The target is a quercetin dioxygenase-like cupin family protein from Bacteroidota.

Target sequence: MKQSKEFLLHKEIAVETVGNGVTRQIFGYNSQILLAKITFEKGSIGDVHQHPHVQTSYIESGKFEVMINNSKQILEKGDGFFVPGDTDHGVVCLEAGVIIDTFTPAREDFLK

Starting nanobody, numbered sequentially along the chain: DVQLVESGGGLVQPGGSLRLSCAASGRTSRIWIMGWFRQAPGKAREFVVAILWSGITFDAVSLEGRFTISRDNAKNTVYLQINSLRPEDTAVYYCASDGPGTYSSLDSEEGYEYWGQGTLVTVSS

This is the structural model for those sequences.
């Protein structure tokens, strides 16, 4: 797996539709780490799933209800959440917005 | 797994009201989102309303607030209050709940994994 450029300008990064009302831009990465910007329309869902990657996430804008295992919390701009490896988590977009996700190791499934 | 059972359907006069219930059983700790869909004779199933565990709701715009969902998390039950019933509200009403999957949206069937068998609401003059 290669690595990204050092400087990542949002206007130059491809926007990928990954679901109904959900888009993704892949920012910086190498084999050890990946950062993605996920844009959600109101009412869109990141369904509950799990992966071995450790994830830390930051709410750049909007409002989300986030589930981690059986715990649920409403998060808004300025909030964050942490997902250990192999832990169920999901989001529902309450107000259109953006989540910044970082994974270690890199989500190679995103790099096709 | 999750099982959903609807109740409360029946025959009503135009302008009347009904309250539908949907009881969930099984692995209910997975239930985050519950919703109602309906299917009129000869039509595709359409979204009515959804409710999150927090009580936040999302309504189909075309229904103009005549449908109110509420939720009792302790009983794993959601309710759909239907007011000012019209003949075009005649349909089988389905309860649905979320499960594992990919990105989707609250107003699409793909956002829901578990479905009840439906309860018939008939509005006749």
């Amino acid at each position: 797996m290669k690595q990204s450029k050092e400087f990542l300008l949002h206007k130059e990064i491809a926007v990928e539709t990954v679901g109904n009302g959900v888009t993704r831009q892949i920012f910086g990465y190498n084999s050890q780490i990946l950062l993605a910007k996920i844009t959600f329309e109101k009412g869109s869902i990141g369904d509950v799933h799990q992966h071995p990657h450790v994830q830390t996430s930051y709410i750049e804008s909007g409002k989300f209800e986030v589930m981690i295992n059986n715990s649920k919390q409403i998060l808004e701009k300025g909030d964050g959440f942490f997902v250990p490896g192999d832990t169920d988590h999901g989001v529902v977009c309450l107000e259109a917005g953006v989540i910044i996700d970082t994974f270690t190791p890199a989500r190679e499934d995103f790099l096709k | 797994d999750v099982q959903l059972v609807e109740s409360g359907g029946g025959l009503v006069q135009p302008g009347g009201s009904l309250r539908l219930s949907c009881a969930a059983s099984g692995r209910t700790s997975r239930i985050w989102i519950m919703g109602w869909f309906r299917q009129a004779p000869g039509k595709a199933r359409e979204f009515v309303v959804a409710i999150l565990w927090s009580g936040i709701t999302f309504d189909a715009v075309s229904l103009e607030g005549r449908f109110t969902i509420s939720r009792d998390n302790a009983k794993n039950t959601v309710y759909l209050q239907i007011n000012s019933l019209r003949p075009e509200d005649t349909a089988v009403y389905y309860c649905a709940s979320d499960g594992p999957g990919t990105y989707s949206s609250l107003d699409s069937e793909e956002g829901y994994e578990y479905w009840g068998q439906g309860t018939l609401v008939t509005v006749s003059s």

None of these binders was made or tested, and all structures and binding effects are predictions.

Round 1 changed the binder by Ser104→Tyr in CDR3, where the serine made a backbone-to-backbone hydrogen bond with the target's Ile45. The predicted result was impaired binding. The variant could not be placed reliably, perhaps because a bulky side chain fits poorly where the two backbones meet.

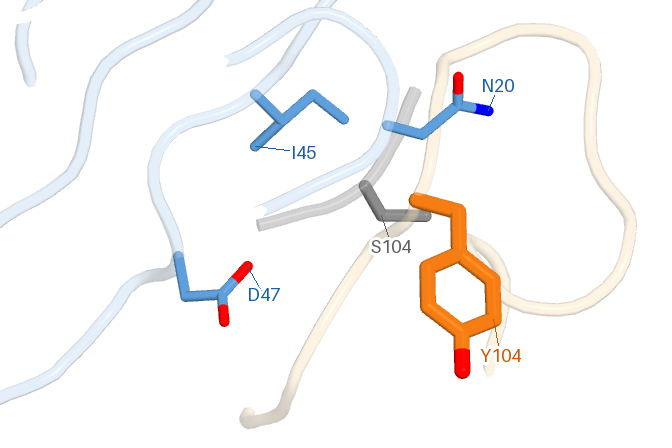
Ser104→Tyr near target Asn20, Ile45 and Asp47, with the old side chain gray, the new one orange and target residues blue. These views use one predicted model apiece and draw its polar contacts as dashes; the text goes by what most predictions agree on, which may be fewer bonds.

Round 2 combined Ser54→Arg, Tyr103→Leu and Ser108→Thr. Ser54 in CDR2 had hydrogen-bonded to the target's Glu65, while in CDR3 Tyr103 lay against target Val18, Val22 and Gly46, and Ser108 grazed Asn20. Judged against the parent (the best design so far), the set conferred greatly diminished predicted binding. No trustworthy complex emerged, and the changes cannot be assessed separately.

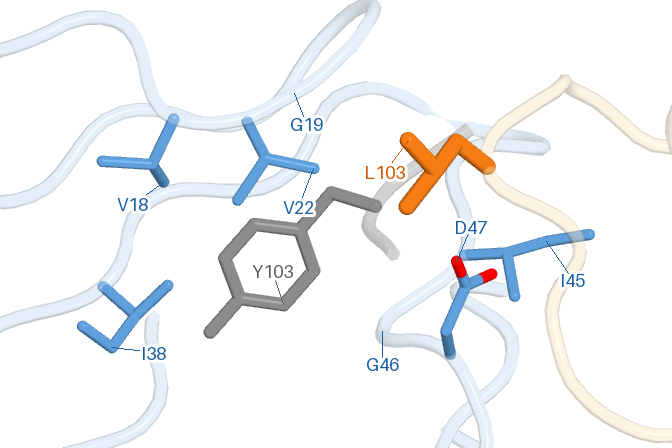
Tyr103→Leu near target Val18, Val22 and Gly46.

Round 3 tried Trp32→Thr, Leu52→Asn and Leu106→Ala. Trp32 in CDR1 had covered the target's Val48, Glu65 to Met67, Lys72 and Gly90 to Val92, and hydrogen-bonded to Glu65. Leu52 touched target Glu65 and Val92, and Leu106 touched Gly43, Ile45 and Val92, with a backbone bond to Gly43. The combination was predicted to be very unfavorable for binding. Its position on the target was uncertain, plausibly because so much nonpolar surface around Val92 was removed at once.

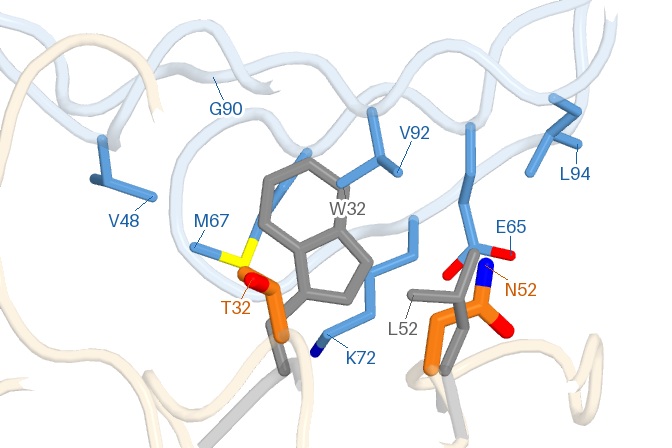
Trp32→Thr and Leu52→Asn laid onto the parent's pose, near target Val48, Glu65, Met67 and Val92.

Round 4 made Phe58→Tyr, Gly101→Leu and Ser105→Leu. Phe58 in CDR2 had rested on the target's Lys42, Gly43 and Leu94, Gly101 brushed Asp47 and Val48, and Ser105 touched and hydrogen-bonded to Asn20. For predicted binding, the set was detrimental. Tyr58 lost target Leu94, Leu101 only skimmed Asp47, and Leu105 met Asn20 and Ser44 without a hydrogen bond. Those losses may have outweighed new contacts with target Ile74 and Gly19.

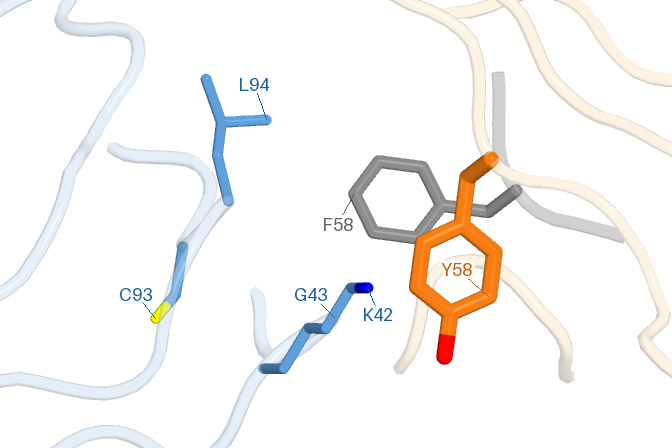
Phe58→Tyr near target Lys42, Gly43 and Leu94.

Round 5 changed only Phe58→Arg, replacing the ring that sat on the target's Lys42, Gly43 and Leu94. A large impairment of predicted binding followed. No dependable binding mode was found. A positive charge is probably a poor match for nonpolar Leu94 and the similarly charged Lys42.

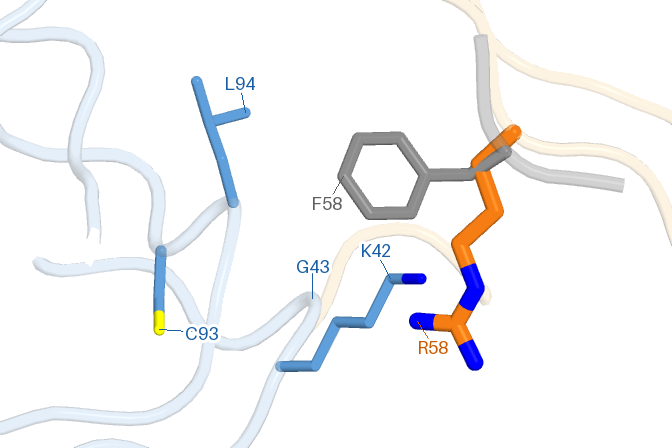
Phe58→Arg near target Lys42, Gly43 and Leu94.

Round 6 brought Ser54→Asp, Tyr103→Glu and Ser105→Gly, at residues that had contacted the target's Glu65, its Val18/Val22/Gly46 patch and its Asn20, respectively. Relative to the parent, these conferred much weaker predicted binding. The model settled on no clear arrangement. Repulsion is a possible contributor, since the new acids would lie near target Glu65 and Asp47.

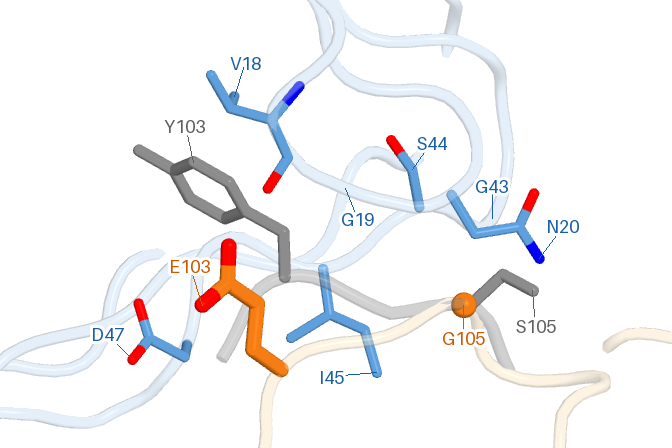
Tyr103→Glu and Ser105→Gly near target Val18, Asn20 and Asp47.

Round 7 tested Ser29→His in CDR1, where the serine only brushed the target's Asn70 and Lys72. It was about neutral for predicted binding, and the parent stayed. Histidine made the same glancing contacts, suggesting a position on the rim of the interface.

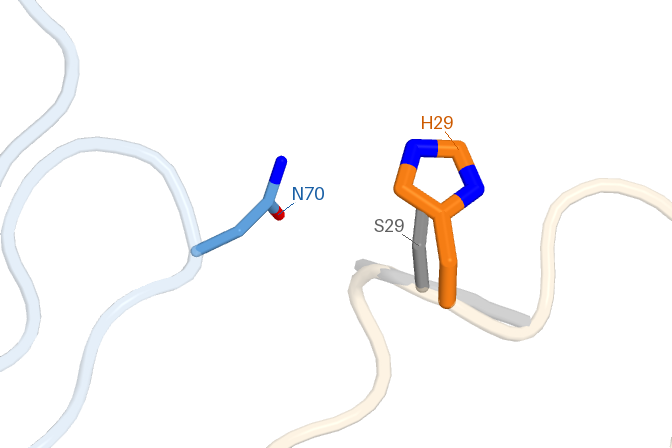
Ser29→His near target Asn70.

Round 8 tested Tyr103→Asn, removing the ring from the target's Val18, Val22 and Gly46. For binding, this was computed to be roughly neutral, and it was not kept. Asn103 hydrogen-bonded to the backbone of target Val18 and leaned on Asp47, while binder Ser105 lost its close fit with Asn20. The polar contact may have compensated for the lost ring.

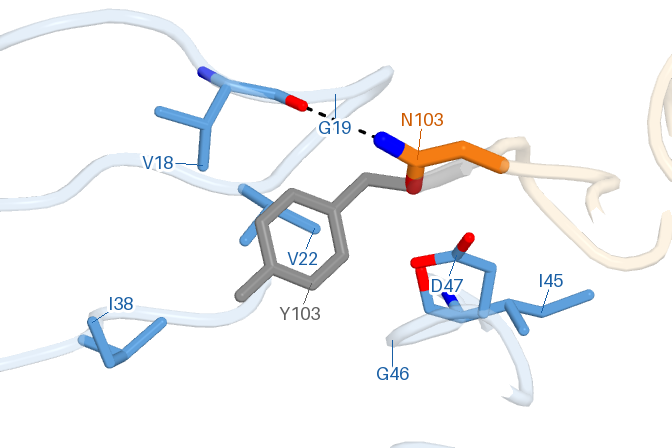
Tyr103→Asn near target Val18, Val22 and Asp47.

Round 9 changed the binder by Ser105→Lys, at the serine hydrogen-bonded to the target's Asn20. What followed was an enhancement of predicted binding, and this became the parent. Lys105 gave up the hydrogen bond but lay along Asn20 and formed a salt bridge with target Glu41. Binder Tyr103 also gained target Gly19, while Phe58 lost Gly43. The likely benefit was a positive side chain long enough to reach the acid.

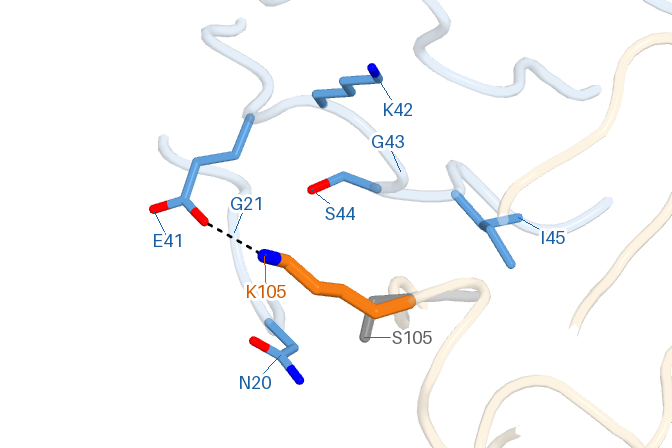
Ser105→Lys near target Asn20, Glu41 and Ser44.

Round 10 tried Trp53→Ala in CDR2, where the tryptophan leaned on the target's Lys72. Against the new parent, it conferred essentially no change in predicted binding and was not adopted. Alanine still reached Lys72, so the large ring apparently added little.

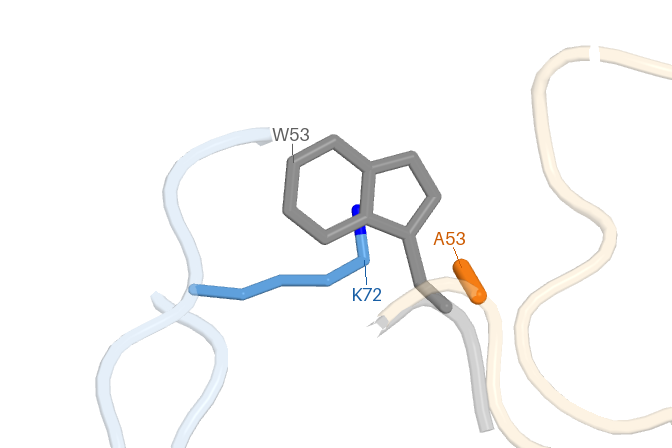
Trp53→Ala near target Lys72.

Round 11 made Leu106→Ile. The leucine had touched the target's Gly43, Ile45 and Val92 and shared a backbone hydrogen bond with Gly43. The change was predicted to be favorable for binding and was carried forward. Ile106 kept the bond and contact with Gly43 but eased away from Ile45 and Val92, while binder Phe58 regained Gly43. These contacts do not explain the gain well, though β-branched residues generally suit an extended backbone.

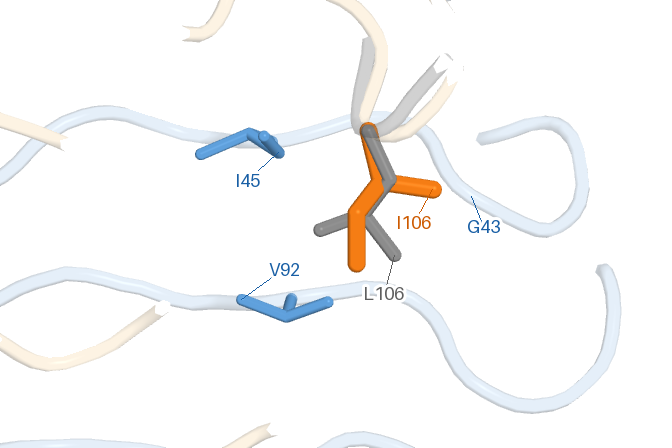
Leu106→Ile near target Gly43, Ile45 and Val92.

Round 12 combined Arg30→Ser in CDR1 with Asp98→Gln and Pro100→Arg in CDR3. Arg30 had formed a salt bridge with the target's Asp88, and the other two had no lasting target contact. For predicted binding, the set was strongly beneficial, and all three changes entered the parent. Arg100 took over the bridge to Asp88, Ser30 grazed target Asn70, and Gln98 grazed Val48. Binder Tyr103 gained a backbone hydrogen bond to target Asp47, while Trp32 lost Val66. Bridging from CDR3 may have steadied that loop, but no change was tested alone.

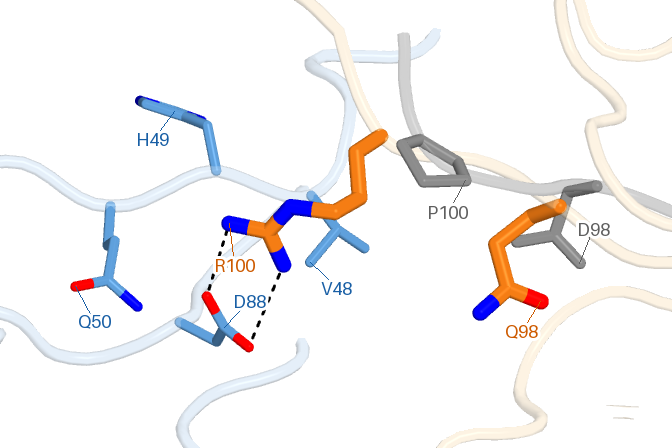
Pro100→Arg and Asp98→Gln near target Val48, Gln50 and Asp88.

Round 13 changed the binder by Ser29→Gly, Thr102→Asp and Ser104→Arg. Ser29 had skimmed the target's Asn70 and Lys72, Thr102 made backbone hydrogen bonds with Asp47, and Ser104 bonded to Ile45's backbone and to Asp47. Predicted binding was severely impaired. The complex could not be modelled with confidence. An acid beside Asp47 and extra bulk at binder position 104 could each have disturbed the backbone pairing.

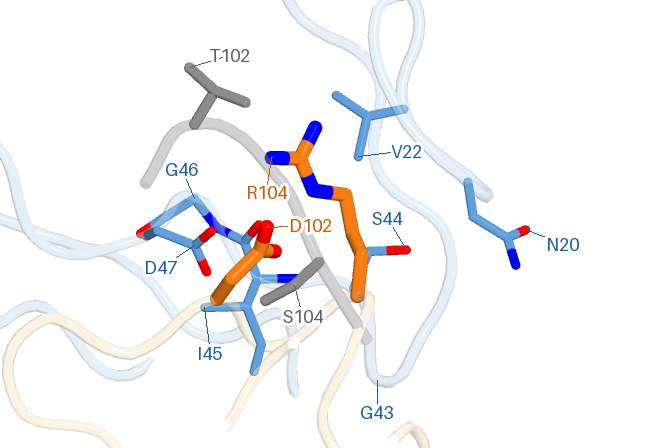
Ser104→Arg and Thr102→Asp laid onto the parent's pose, near target Ile45, Gly46 and Asp47.

Round 14 tried Ile31→Val, Ser54→Tyr and Tyr103→Glu. Ile31 had brushed the target's Lys72, Ser54 bonded to Glu65, and Tyr103 covered Val18, Val22, Phe40 and Gly46 besides its backbone bond to Asp47. Compared with the parent, these conferred sharply diminished predicted binding. Val31 still brushed Lys72, and Tyr54 traded Glu65 for target Lys72 to Ile74. Glu103 sat close to the negative Asp47, and binder Thr102 and Ser104 lost their bonds to that residue, so repulsion may have loosened CDR3.

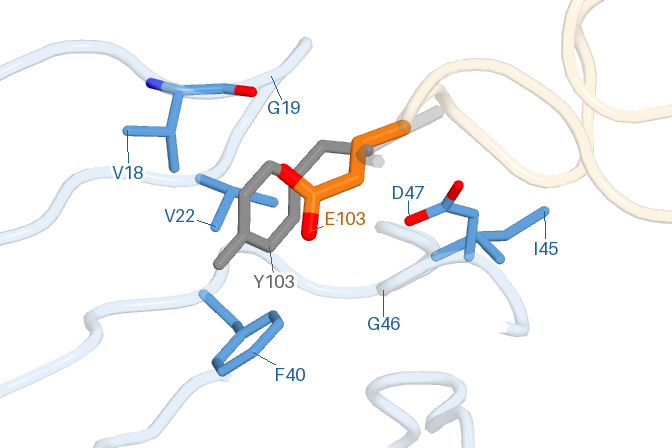
Tyr103→Glu near target Val18, Val22, Phe40 and Asp47.

Round 15 made Ser29→Gln, Leu52→Thr and Gly101→Tyr. Ser29 lay lightly on the target's Asn70 and Lys72, Leu52 sat against Glu65 and Val92, and Gly101 now paired its backbone with Val48. The set was computed to be highly unfavorable for binding. Gln29 behaved like serine, Thr52 hydrogen-bonded to Glu65 but left Val92, and Tyr101 lost the Val48 pairing. Binder Phe58 also lost Val92, and Tyr103 its bond to Asp47. Extra hydrogen bonds from CDR2 to Glu65 apparently could not compensate.

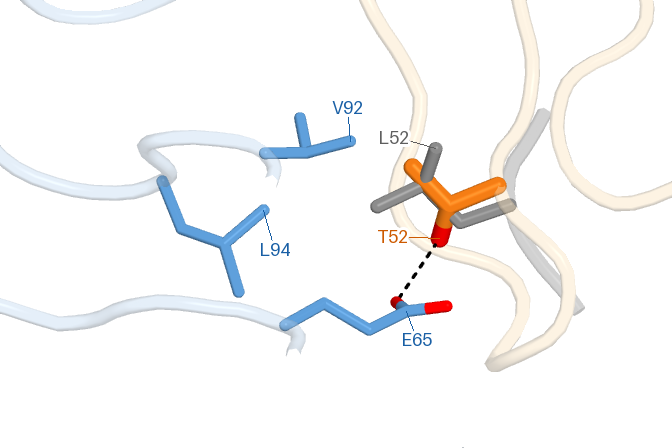
Leu52→Thr near target Glu65, Val92 and Leu94.

Round 16 combined Ser29→Pro, Leu52→Pro and Ser104→Leu, at residues that had met the target's Asn70 and Lys72, Glu65 and Val92, and Ile45 and Asp47, respectively. For predicted binding, this was very detrimental. Pro29 made no stable contact, Pro52 kept only Val92, and Leu104 retained the Ile45 backbone bond but pressed on Asp47 without hydrogen-bonding to it. Binder Trp32 lost target Val48 and Glu65, possibly because the prolines reshaped the loops.

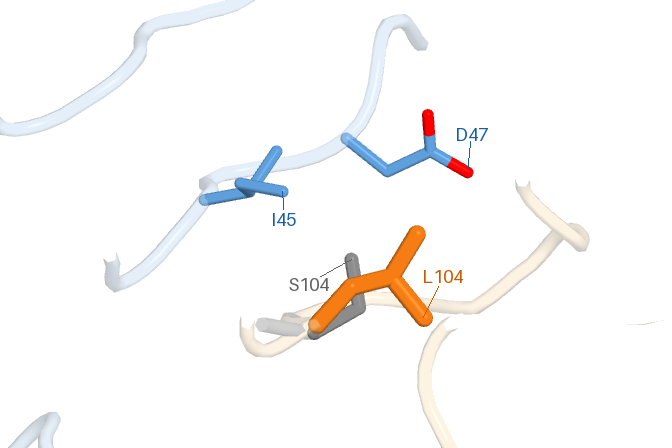
Ser104→Leu near target Ile45 and Asp47.

Round 17 changed the binder by Trp32→Tyr, Ile56→Leu and Phe58→Gln. Trp32 had spanned the target surface from Val48 to Glu65 and Val92, Ile56 touched Ile74 and Leu94, and Phe58 covered Lys42, Gly43, Val92 and Leu94. The prediction was a major impairment of binding. Tyr32 held no consistent contact, Leu56 kept only Ile74, and Gln58 merely skimmed the surface. Binder Trp53 picked up target Val48 and Glu65, but Gly101 and Tyr103 lost backbone bonds. Losing both aromatic anchors probably mattered, though their effects were not separated.

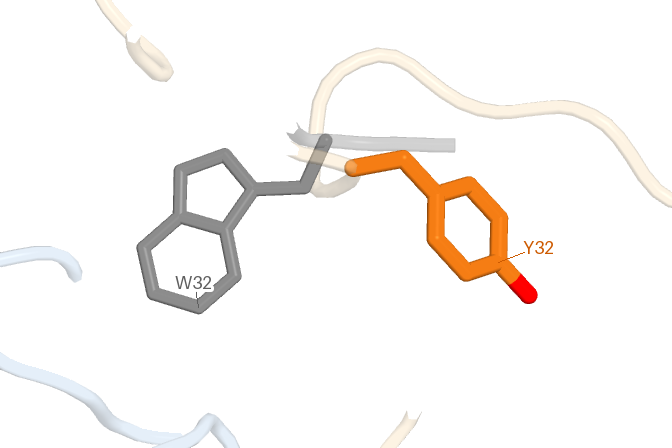
Trp32→Tyr with the old binder laid onto the new pose, and no target residue close enough to be drawn.

Round 18 tested Ser104→Arg alone, at the serine bonded to the target's Ile45 backbone and Asp47. Judged against the parent, it conferred far poorer predicted binding. Arg104 kept the Ile45 bond and even formed a salt bridge with Asp47. However, binder Thr102 and Tyr103 each lost a backbone bond to Asp47, and Lys105 lost target Ser44. As with tyrosine and leucine here, the larger side chain probably disrupted the fit around it.

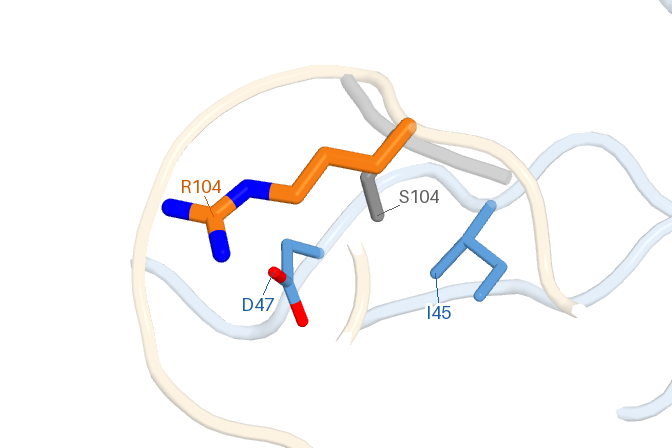
Ser104→Arg near target Ile45 and Asp47.

The best design came from round 12 and carried Arg30→Ser, Asp98→Gln, Pro100→Arg, Ser105→Lys and Leu106→Ile. Its predicted binding was far better than the starting nanobody's, with a confidently modelled interface.

Its sequence: DVQLVESGGGLVQPGGSLRLSCAASGRTSSIWIMGWFRQAPGKAREFVVAILWSGITFDAVSLEGRFTISRDNAKNTVYLQINSLRPEDTAVYYCASQGRGTYSKIDSEEGYEYWGQGTLVTVSS

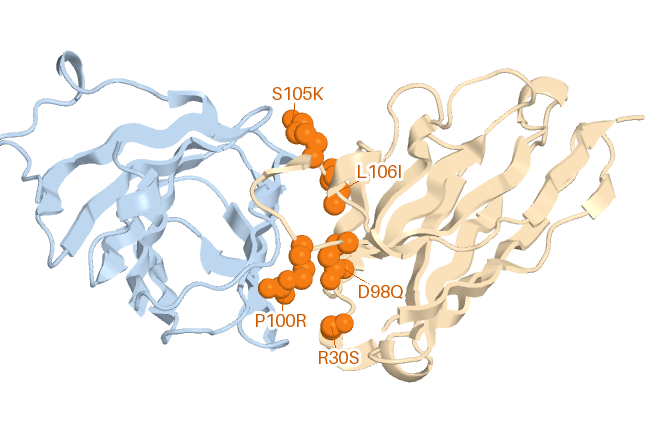
The final complex, with the target pale blue, the binder pale orange and side chains that differ from the start as orange spheres.

For this target, the predictions favor a CDR3 whose backbone pairs with target Gly43, Ile45, Asp47 and Val48. That goes with a small serine at binder position 104, isoleucine at 106, and probably glycine at 101. Positive side chains are favored where they reach target acids from either side of that stretch: Lys105 to Glu41 and, on evidence from a combined change, Arg100 to Asp88.

They also favor large nonpolar residues over the target's Val92 and Leu94, chiefly binder Trp32 and Phe58, supported by Ile33, Leu52 and Ile56, with Trp32 and Ser54 hydrogen-bonding to target Glu65. Binder positions 29 and 53 look tolerant, and 103 accepted either tyrosine or neutral asparagine. The predictions argue against bulk at 104, arginine at 58, stripping the nonpolar core and, less certainly, acids beside target Asp47 or Glu65. A new salt bridge is unlikely to help if it costs the neighboring backbone bonds.